# Antibody Fv mutants against a flagellar FlbD family protein

Target, a flagellar FlbD family protein from Enterobacteriaceae: MKAIIKLSKRATIEKQGKYGWESESIYEPIFINVDRIETFYFAGLTLIKLASGDRVEVRETPEEIIALLEGEVAA

Starting Fv, numbered sequentially along each chain: VH: QVQLQESGPGLVAPSQSLSITCTVSGFSITRKLFNWVRQPPGKGLEWLGMIWLRGAVDYNSALKSRLSISKDNSKSQVFLKMNSLHTDDTARYYCARIKGLILAYWGQGTTLTVSS VL: DIVLTQSPASLSASVGETVTITCRASGNIGNYLAWYQQKQGKSPQLLVYYANNLADGVPSRFSGSGSGTQYSLKINSLQPDDFGSYYCQHSYNQPWTFGGGTKLEIK

Predicted structure:
Amino acid sequence: MKAIIKLSKRATIEKQGKYGWESESIYEPIFINVDRIETFYFAGLTLIKLASGDRVEVRETPEEIIALLEGEVAA
Amino acid sequence: QVQLQESGPGLVAPSQSLSITCTVSGFSITRKLFNWVRQPPGKGLEWLGMIWLRGAVDYNSALKSRLSISKDNSKSQVFLKMNSLHTDDTARYYCARIKGLILAYWGQGTTLTVSS
Amino acid sequence: DIVLTQSPASLSASVGETVTITCRASGNIGNYLAWYQQKQGKSPQLLVYYANNLADGVPSRFSGSGSGTQYSLKINSLQPDDFGSYYCQHSYNQPWTFGGGTKLEIK
């Protein structure tokens, strides 16, 4: 059975502020097939390396992601 | 009950290679992360490395040139290999499965003695 | 690599006493610190995770604290079953490393 997990991917939007354009972080849903995850680690956010070589920044911590993986394969 | 069981050669001569197998029962290892840890007699714990779901490995920096960690999902086995053994490699070798970012489940370990 | 320095390396204390073991990291580890207990001849067992969370089944007389580079394990009201070795371990980044250990002897 394939397992798809939902994570909160960081995205940056730009808004016009008082002193010009300002950046703001927002979090959008991303659905990831767990079988395509190579590695991940914490560095401010969790950086996930995918099998494609792409990297995704997510708000979920490494321990939360591991718990999601374990929930899919619970005994 | 989930179990981790290490097995290895017990006694090996210097300059030879080590091969230890961690056999897992009670669940599929496909989506689990596993670690190897060793403990020399009377000394502390030393982390050796971690294998990820797809087989990528992070190694102990000092031992990386001599270590190889792999797994076989179909056999429910995780492997540790170490080349160019020294007497200093004498230790009890554990496999451990993480839960979260912690070493929550440990095998009983298997002792390796490196001696001529 | 992040080095964890535990102190003391060994200590003796009486049943009923309170002891504190410290773990200092060579860099900030963001509370990704665990404490393990290892009794003679046994595998290590988790006591505390993420600096201050007690693992299931661990008596409440154990507690973890700290942040950044300074962490502590406190054991209140020592019991005979508490003797053994204690290790801190970080999982902030690779490689993971253990502290040198603290041997606790009950007198």
């Amino acid at each position: 059975m394939k397992a798809i997990i939902k994570l909160s991917k960081r995205a940056t939007i730009e808004k016009q502020g008082k002193y010009g354009w300002e950046s703001e972080s927002i979090y959008e849903p991303i659905f990831i097939n767990v079988d395509r995850i190579e590695t991940f680690y914490f560095a401010g956010l969790t950086l996930i390396k995918l099998a494609s070589g792409d990297r995704v920044e997510v708000r979920e911590t490494p321990e939360e992601i591991i718990a999601l993986l374990e929930g899919e394969v619970a005994a | 009950q989930v179990q981790l069981q290490e097995s290895g050669p017990g006694l090996v001569a210097p300059s030879q290679s080590l091969s230890i197998t961690c056999t897992v029962s009670g669940f599929s290892i496909t989506r689990k992360l596993f670690n190897w840890v060793r403990q020399p007699p009377g000394k502390g714990l030393e982390w050796l490395g971690m294998i990820w779901l797809r087989g990528a490995v992070d190694y102990n920096s000092a031992l990386k040139s001599r270590l190889s960690i792999s797994k076989d999902n179909s056999k429910s086995q995780v492997f540790l290999k170490m080349n160019s053994l020294h007497t200093d490699d004498t230790a009890r070798y554990y496999c451990a499965r993480i839960k979260g970012l912690i070493l929550a489940y440990w095998g009983q370990g298997t002792t390796l003695t490196v001696s001529s | 690599d992040i080095v964890l320095t535990q102190s003391p390396a060994s200590l003796s204390a009486s049943v009923g006493e309170t002891v504190t073991i410290t773990c200092r990291a060579s860099g900030n580890i963001g509370n990704y610190l665990a404490w393990y207990q290892q009794k003679q001849g046994k595998s290590p067992q988790l006591l505390v995770y993420y600096a201050n969370n007690l693992a299931d089944g661990v008596p409440s007389r154990f507690s973890g604290s700290g942040s950044g580079t300074q962490y502590s394990l406190k054991i209140n009201s020592l019991q005979p079953d508490d003797f053994g070795s204690y290790y801190c371990q970080h999982s902030y980044n690779q490689p993971w490393t253990f502290g040198g250990g603290t041997k606790l002897e009950i007198k």

All structures and outcomes below are computed predictions, and none has been measured experimentally.

## CDR-L1 and the heavy-chain loops near target Asp35

The affinity of the light-chain Y32R mutant is predicted to rise above that of the starting design. In CDR-L1, Tyr32 rests against target Phe42, whereas Arg32 forms a salt bridge with target Glu63. This charge pairing probably explains the gain, and the change is kept.

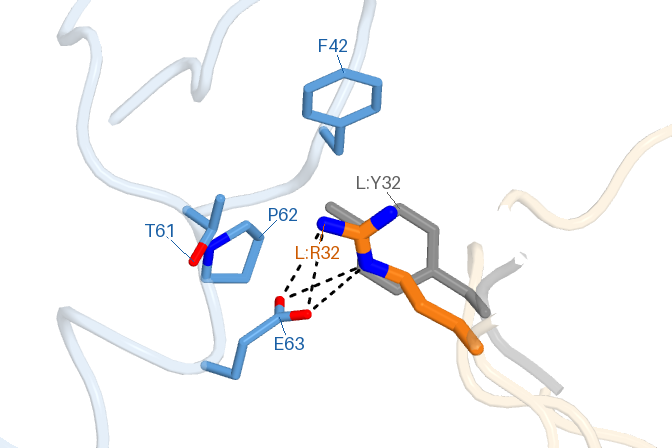
Light-chain Y32R near target Phe42 and Glu63, with the old side chain gray, the new one orange and target residues blue. The close-ups each come from a single predicted structure, whose polar contacts are dashed; only those that persist from model to model count as bonds in the text.

Heavy-chain R31G+W52F with light-chain N53K is expected to lower affinity. Beforehand, heavy-chain Arg31 pairs with target Asp35 and heavy-chain Trp52 covers target Thr39 and Phe40, while light-chain Asn53 has no stable contact. The mutant cannot be placed reliably, perhaps because of the lost charge or smaller ring.

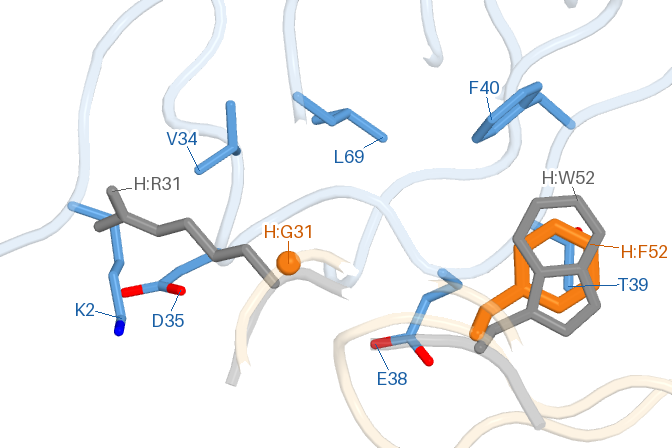
Heavy-chain R31G+W52F near target Asp35, Thr39 and Phe40.

Heavy-chain L53H+R54K with light-chain Y92V is predicted to leave the Fv binding about as tightly as the best design so far. Heavy-chain His53 keeps leucine's contact with target Leu69 and adds hydrogen bonds to the backbone of target Val34 and Ile37. However, heavy-chain Lys54 lacks arginine's salt bridge to target Glu38, heavy-chain Arg31 loses its bridge to target Asp35, and light-chain Val92 only grazes target Phe42. Gains and losses may cancel.

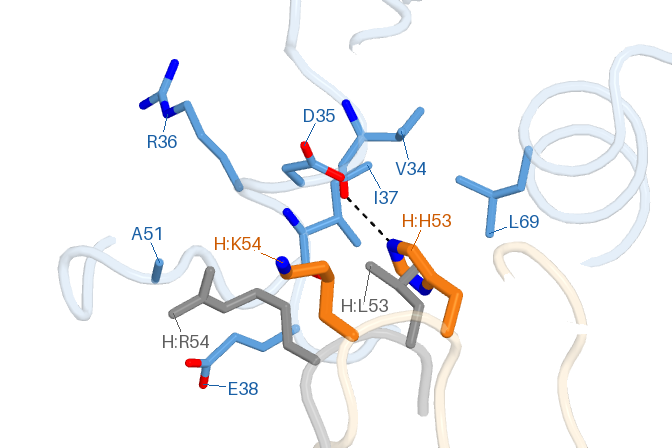
Heavy-chain L53H+R54K near target Val34, Ile37 and Glu38.

If only heavy-chain L53H+R54K is introduced, the target is expected to find the Fv an essentially unchanged partner. Both positions trade contacts as before, but heavy-chain Arg31 keeps its salt bridge. Light-chain Y92V thus appears to matter little here, and neither mutant is carried forward.

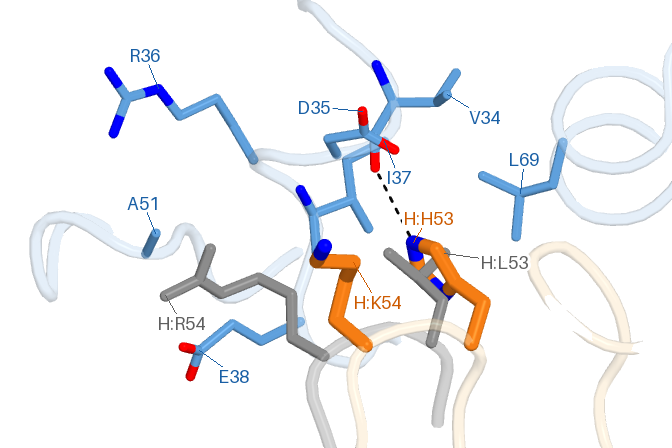
Heavy-chain L53H+R54K near target Asp35, Glu38 and Leu69.

Versus the best design so far, the heavy-chain R31S+R54K+R97V mutant is predicted to be a much weaker binder. It removes arginines facing target Asp35, Glu38 and, marginally, Glu70, and yields no dependable complex. Reduced positive charge opposite these acidic residues is a plausible cause.

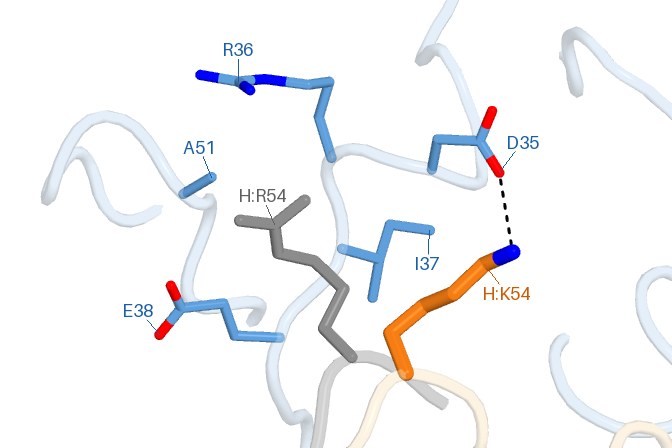
Heavy-chain R54K near target Asp35 and Glu38.

## CDR-H2 and neighboring loops along the target strand

Once heavy-chain W52Y+R54K+D58N is introduced, the Fv becomes a tighter binder in the model. Like tryptophan, Tyr52 lies over target Thr39 and Phe40, but it also hydrogen-bonds to the Phe40 backbone. Heavy-chain Asn58 and Ala56 gain contacts with target Thr39 and Glu38, respectively. Heavy-chain Lys54 gives up the bridge to target Glu38 but escapes the like charge of target Arg36. The contributions cannot be separated, and all three changes are kept.

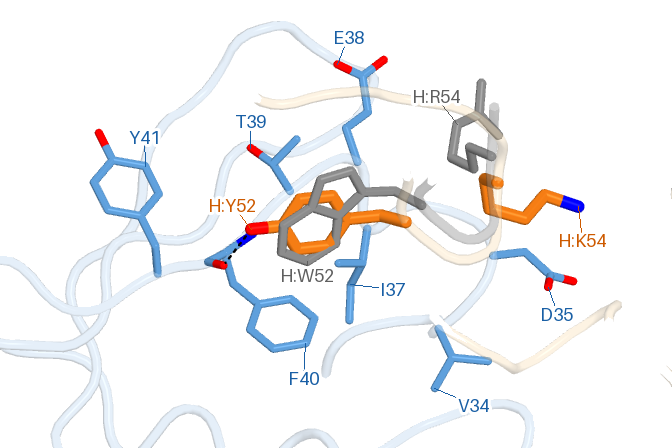
Heavy-chain W52Y+R54K near target Asp35, Glu38, Thr39 and Phe40.

With heavy-chain L53H + light-chain Y92V, predicted affinity rises above that of the best design so far. Heavy-chain Leu53 only brushes target Val34 and Leu69, whereas histidine sits against target Ile37 and Leu69 and hydrogen-bonds to the backbone of Val34 and Ile37. Light-chain Val92 preserves tyrosine's contact with target Phe42, and heavy-chain Lys32 and Arg97 now engage target Glu70. Both changes are kept. Their earlier neutral result may reflect an offsetting cost of heavy-chain R54K or a different CDR-H2 context.

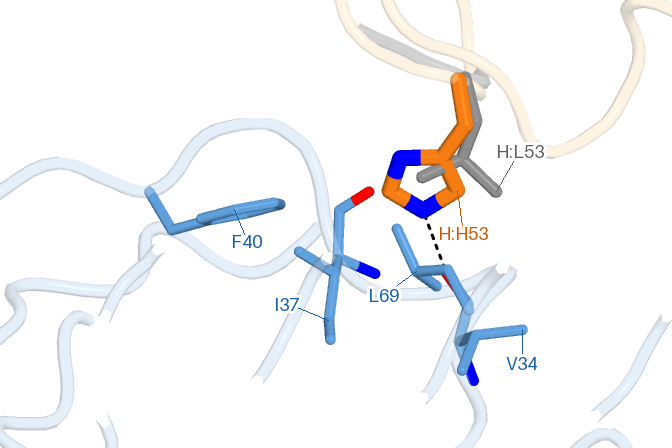
Heavy-chain L53H near target Val34, Ile37 and Leu69.

Heavy-chain K32F + light-chain V92R is expected to lower affinity sharply. The first change removes a positive charge beside target Glu70, and the second replaces a compact nonpolar contact on target Phe42 with a long, charged side chain. Either could be responsible, as no reliable binding mode emerges.

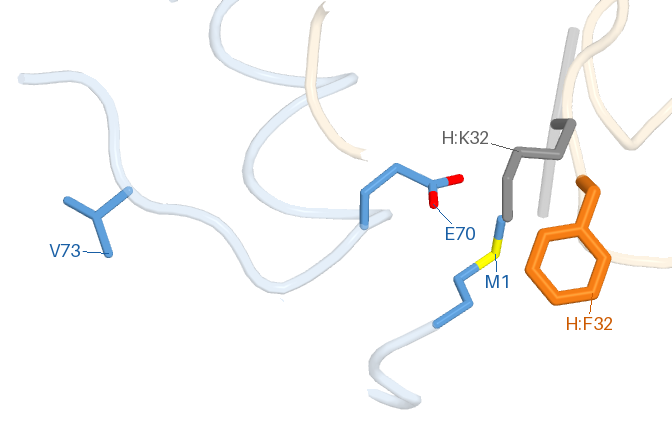
Heavy-chain K32F near target Glu70 and Val73.

Heavy-chain R31K+Y52L is predicted to leave the Fv binding far less tightly. Before the changes, Arg31 touches target Val34 and Val73, and Tyr52 spans target Glu38 to Phe40. The mutant's placement is uncertain, but lysine conserves the charge whereas leucine loses both ring and hydroxyl, making it the likelier cause.

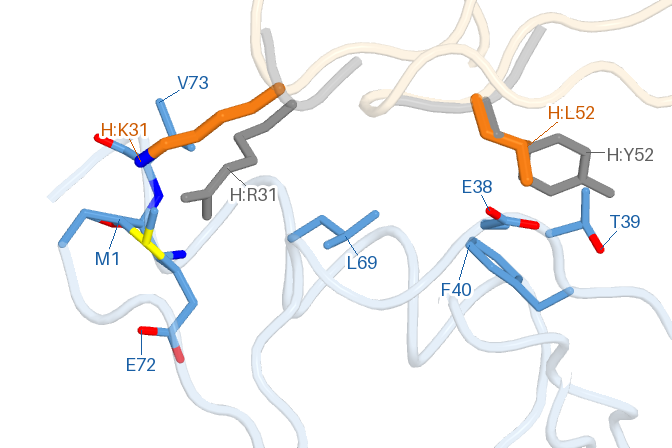
Heavy-chain R31K+Y52L, overlaid on the earlier design's pose, near target Phe40 and Val73.

If heavy-chain R31I+Y52L and light-chain Y50V are introduced, the target is expected to find the Fv a much looser partner. Besides losing the same heavy-chain tyrosine, this mutant drops a positive charge and a light-chain ring that skims target Glu63. Without a trustworthy complex, the loss cannot be apportioned.

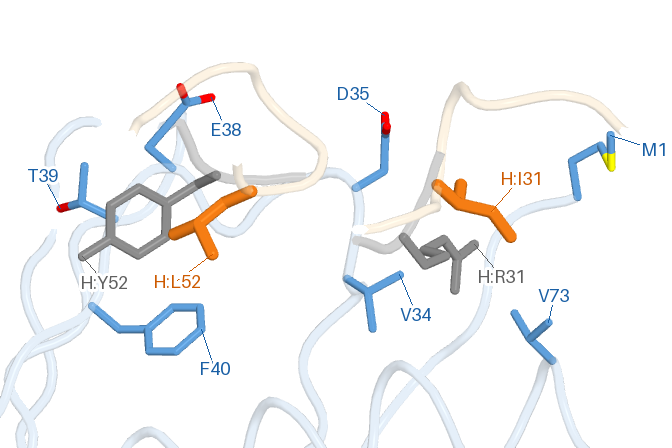
Heavy-chain R31I+Y52L near target Val34, Thr39 and Phe40.

## CDR-H3 and CDR-L3

Versus the best design so far, the heavy-chain I98M+L101N mutant is computed to be a far weaker binder. Ile98 and Leu101 lie against the target helix, the first at Ile66 and the second at Pro62 and Glu63. The mutant docks differently, with heavy-chain Met98 on target Glu63 and heavy-chain Asn101 hydrogen-bonded to target Glu64. The original orientation seems to depend on well-fitted aliphatic side chains here.

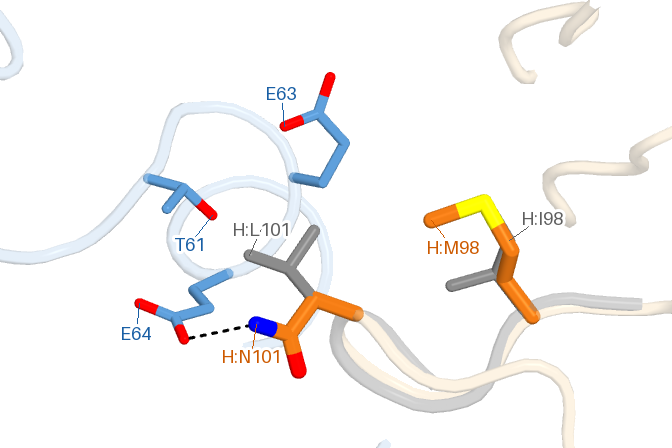
Heavy-chain I98M+L101N near target Glu63 and Glu64, with the old binder overlaid on the new pose.

Once heavy-chain I102N + light-chain Q94F is introduced, the Fv is predicted to become a tighter binder. Light-chain Gln94 hardly reaches target Tyr41, whereas phenylalanine settles against it. Heavy-chain position 102 has no persistent target contact before or after, so aromatic packing is the likelier explanation, although it is not tested alone. Both changes are kept.

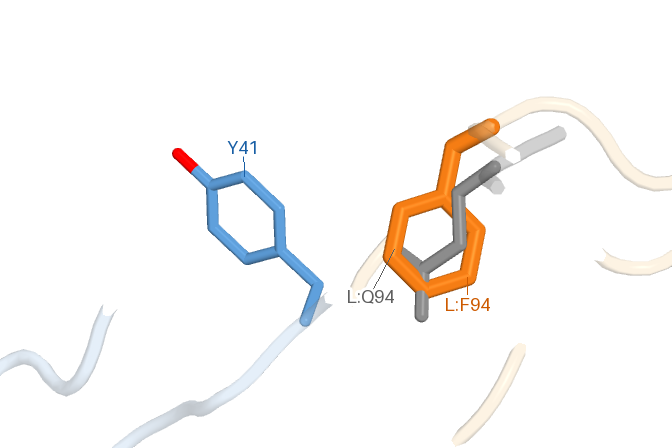
Light-chain Q94F beside target Tyr41.

## The surfaces around target Phe40 and Glu63

The heavy-chain L33I+Y52R+L101I mutant's predicted affinity sinks far below that of the best design so far. In that design, heavy-chain Leu33 spans target Phe40 and Ile66, while heavy-chain Tyr52 holds the target strand and Leu101 the helix. The mutant has no credible placement. A charge in place of the ring, or altered branching at either leucine position, could disturb this fit.

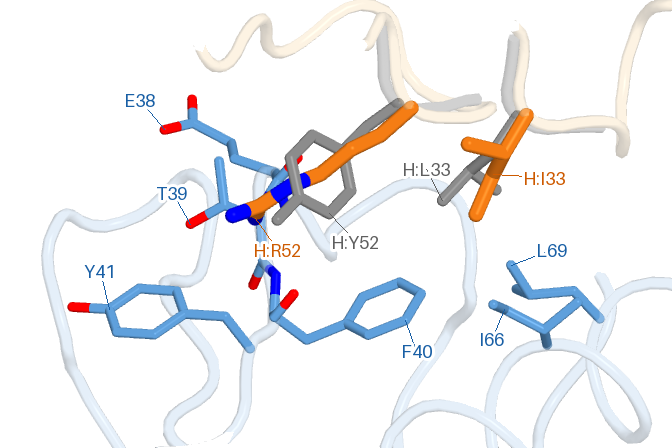
Heavy-chain L33I+Y52R, overlaid on the earlier design's pose, near target Phe40 and Ile66.

Heavy-chain R31T+Y52N is expected to reduce affinity greatly. It shortens the side chains that meet target Val34 and Phe40, and the new contacts cannot be assigned. Asparagine can form hydrogen bonds, but presumably lacks tyrosine's reach and packing surface.

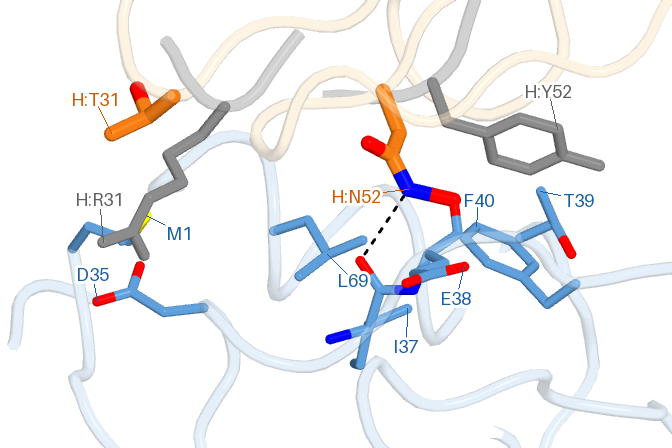
Heavy-chain R31T+Y52N near target Asp35, Thr39 and Phe40.

Heavy-chain Y52G alone is predicted to leave the Fv binding much less tightly. Glycine has no side chain to cover target Thr39 and Phe40 or reach the Phe40 backbone, and no well-defined complex results. This single change ties the loss to heavy-chain position 52, although added loop flexibility may contribute.

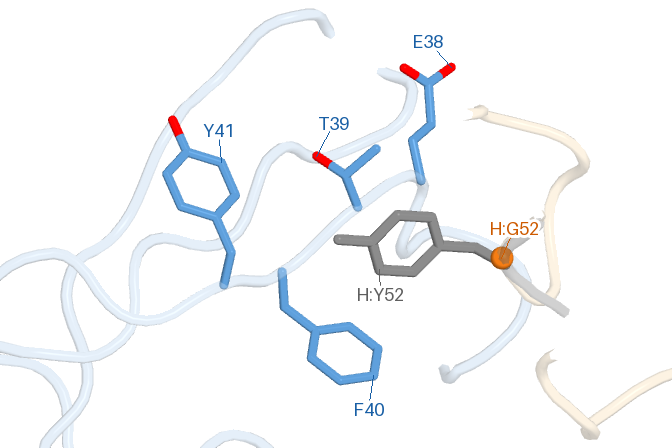
Heavy-chain Y52G, overlaid on the earlier design's pose, near target Thr39 and Phe40.

If heavy-chain Y52L alone is introduced, the target is expected to find the Fv a far looser partner. The binding mode is again unresolved, suggesting that nonpolar bulk cannot replace tyrosine's flat ring and hydrogen bond at target Phe40. This change could account for the losses in both earlier mutants containing it.

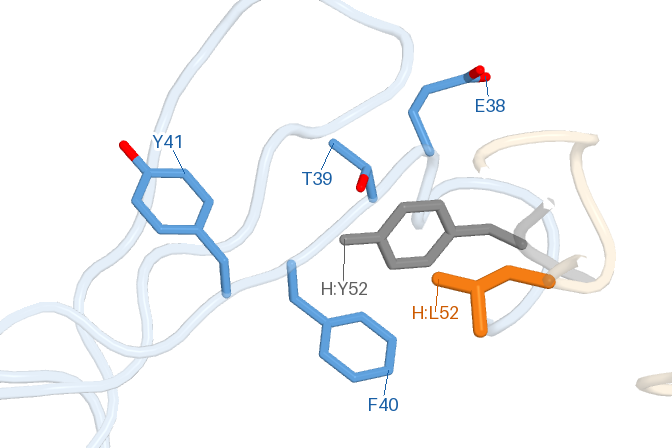
Heavy-chain Y52L near target Thr39 and Phe40.

Versus the best design so far, the light-chain R32D+Y50F mutant is predicted to be much the weaker binder. Arg32 touches target Phe42 and pairs with target Glu63, which light-chain Tyr50 grazes. Neither replacement keeps a stable contact, and the Fv shifts, losing further contacts with target Glu38, Phe42 and Pro62. Repulsion between the new aspartate and target Glu63 is a likely cause.

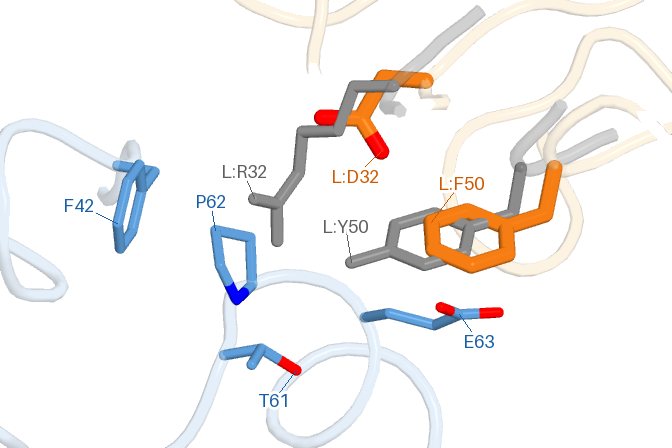
Light-chain R32D+Y50F near target Phe42 and Glu63.

## The whole interface

The best design overall carries heavy-chain W52Y+L53H+R54K+D58N+I102N and light-chain Y32R+Y92V+Q94F. It is predicted to bind far more tightly than the starting Fv, through a confidently modelled interface.

Final Fv: VH: QVQLQESGPGLVAPSQSLSITCTVSGFSITRKLFNWVRQPPGKGLEWLGMIYHKGAVNYNSALKSRLSISKDNSKSQVFLKMNSLHTDDTARYYCARIKGLNLAYWGQGTTLTVSS VL: DIVLTQSPASLSASVGETVTITCRASGNIGNRLAWYQQKQGKSPQLLVYYANNLADGVPSRFSGSGSGTQYSLKINSLQPDDFGSYYCQHSVNFPWTFGGGTKLEIK

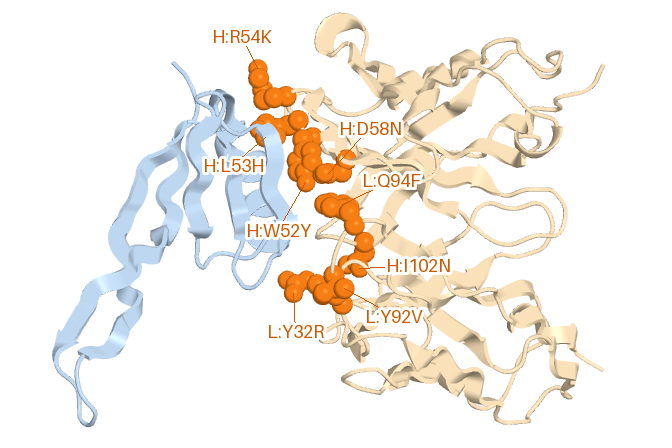
The final complex, with the target pale blue, the Fv pale orange and side chains that differ from the start as orange spheres.

Along target Val34 to Phe40, the predictions favor rings that both pack and hydrogen-bond to backbone: tyrosine at heavy-chain position 52 and, less directly supported, histidine at 53. They favor positive charge opposite the acidic helix, most clearly light-chain Arg32 at target Glu63, with heavy-chain Lys32 and Arg97 at target Glu70. Nonpolar contacts complete the interface: heavy-chain Leu33, Ile98 and Leu101 around target Ile66 and Pro62, and light-chain Phe94 and Val92 on target Tyr41 and Phe42.

The predictions disfavor glycine or leucine at heavy-chain position 52. On the evidence of combined changes, they also argue against an acidic residue at light-chain position 32, stripping positive charge from the heavy-chain loops, and making the CDR-H3 contact with the helix polar.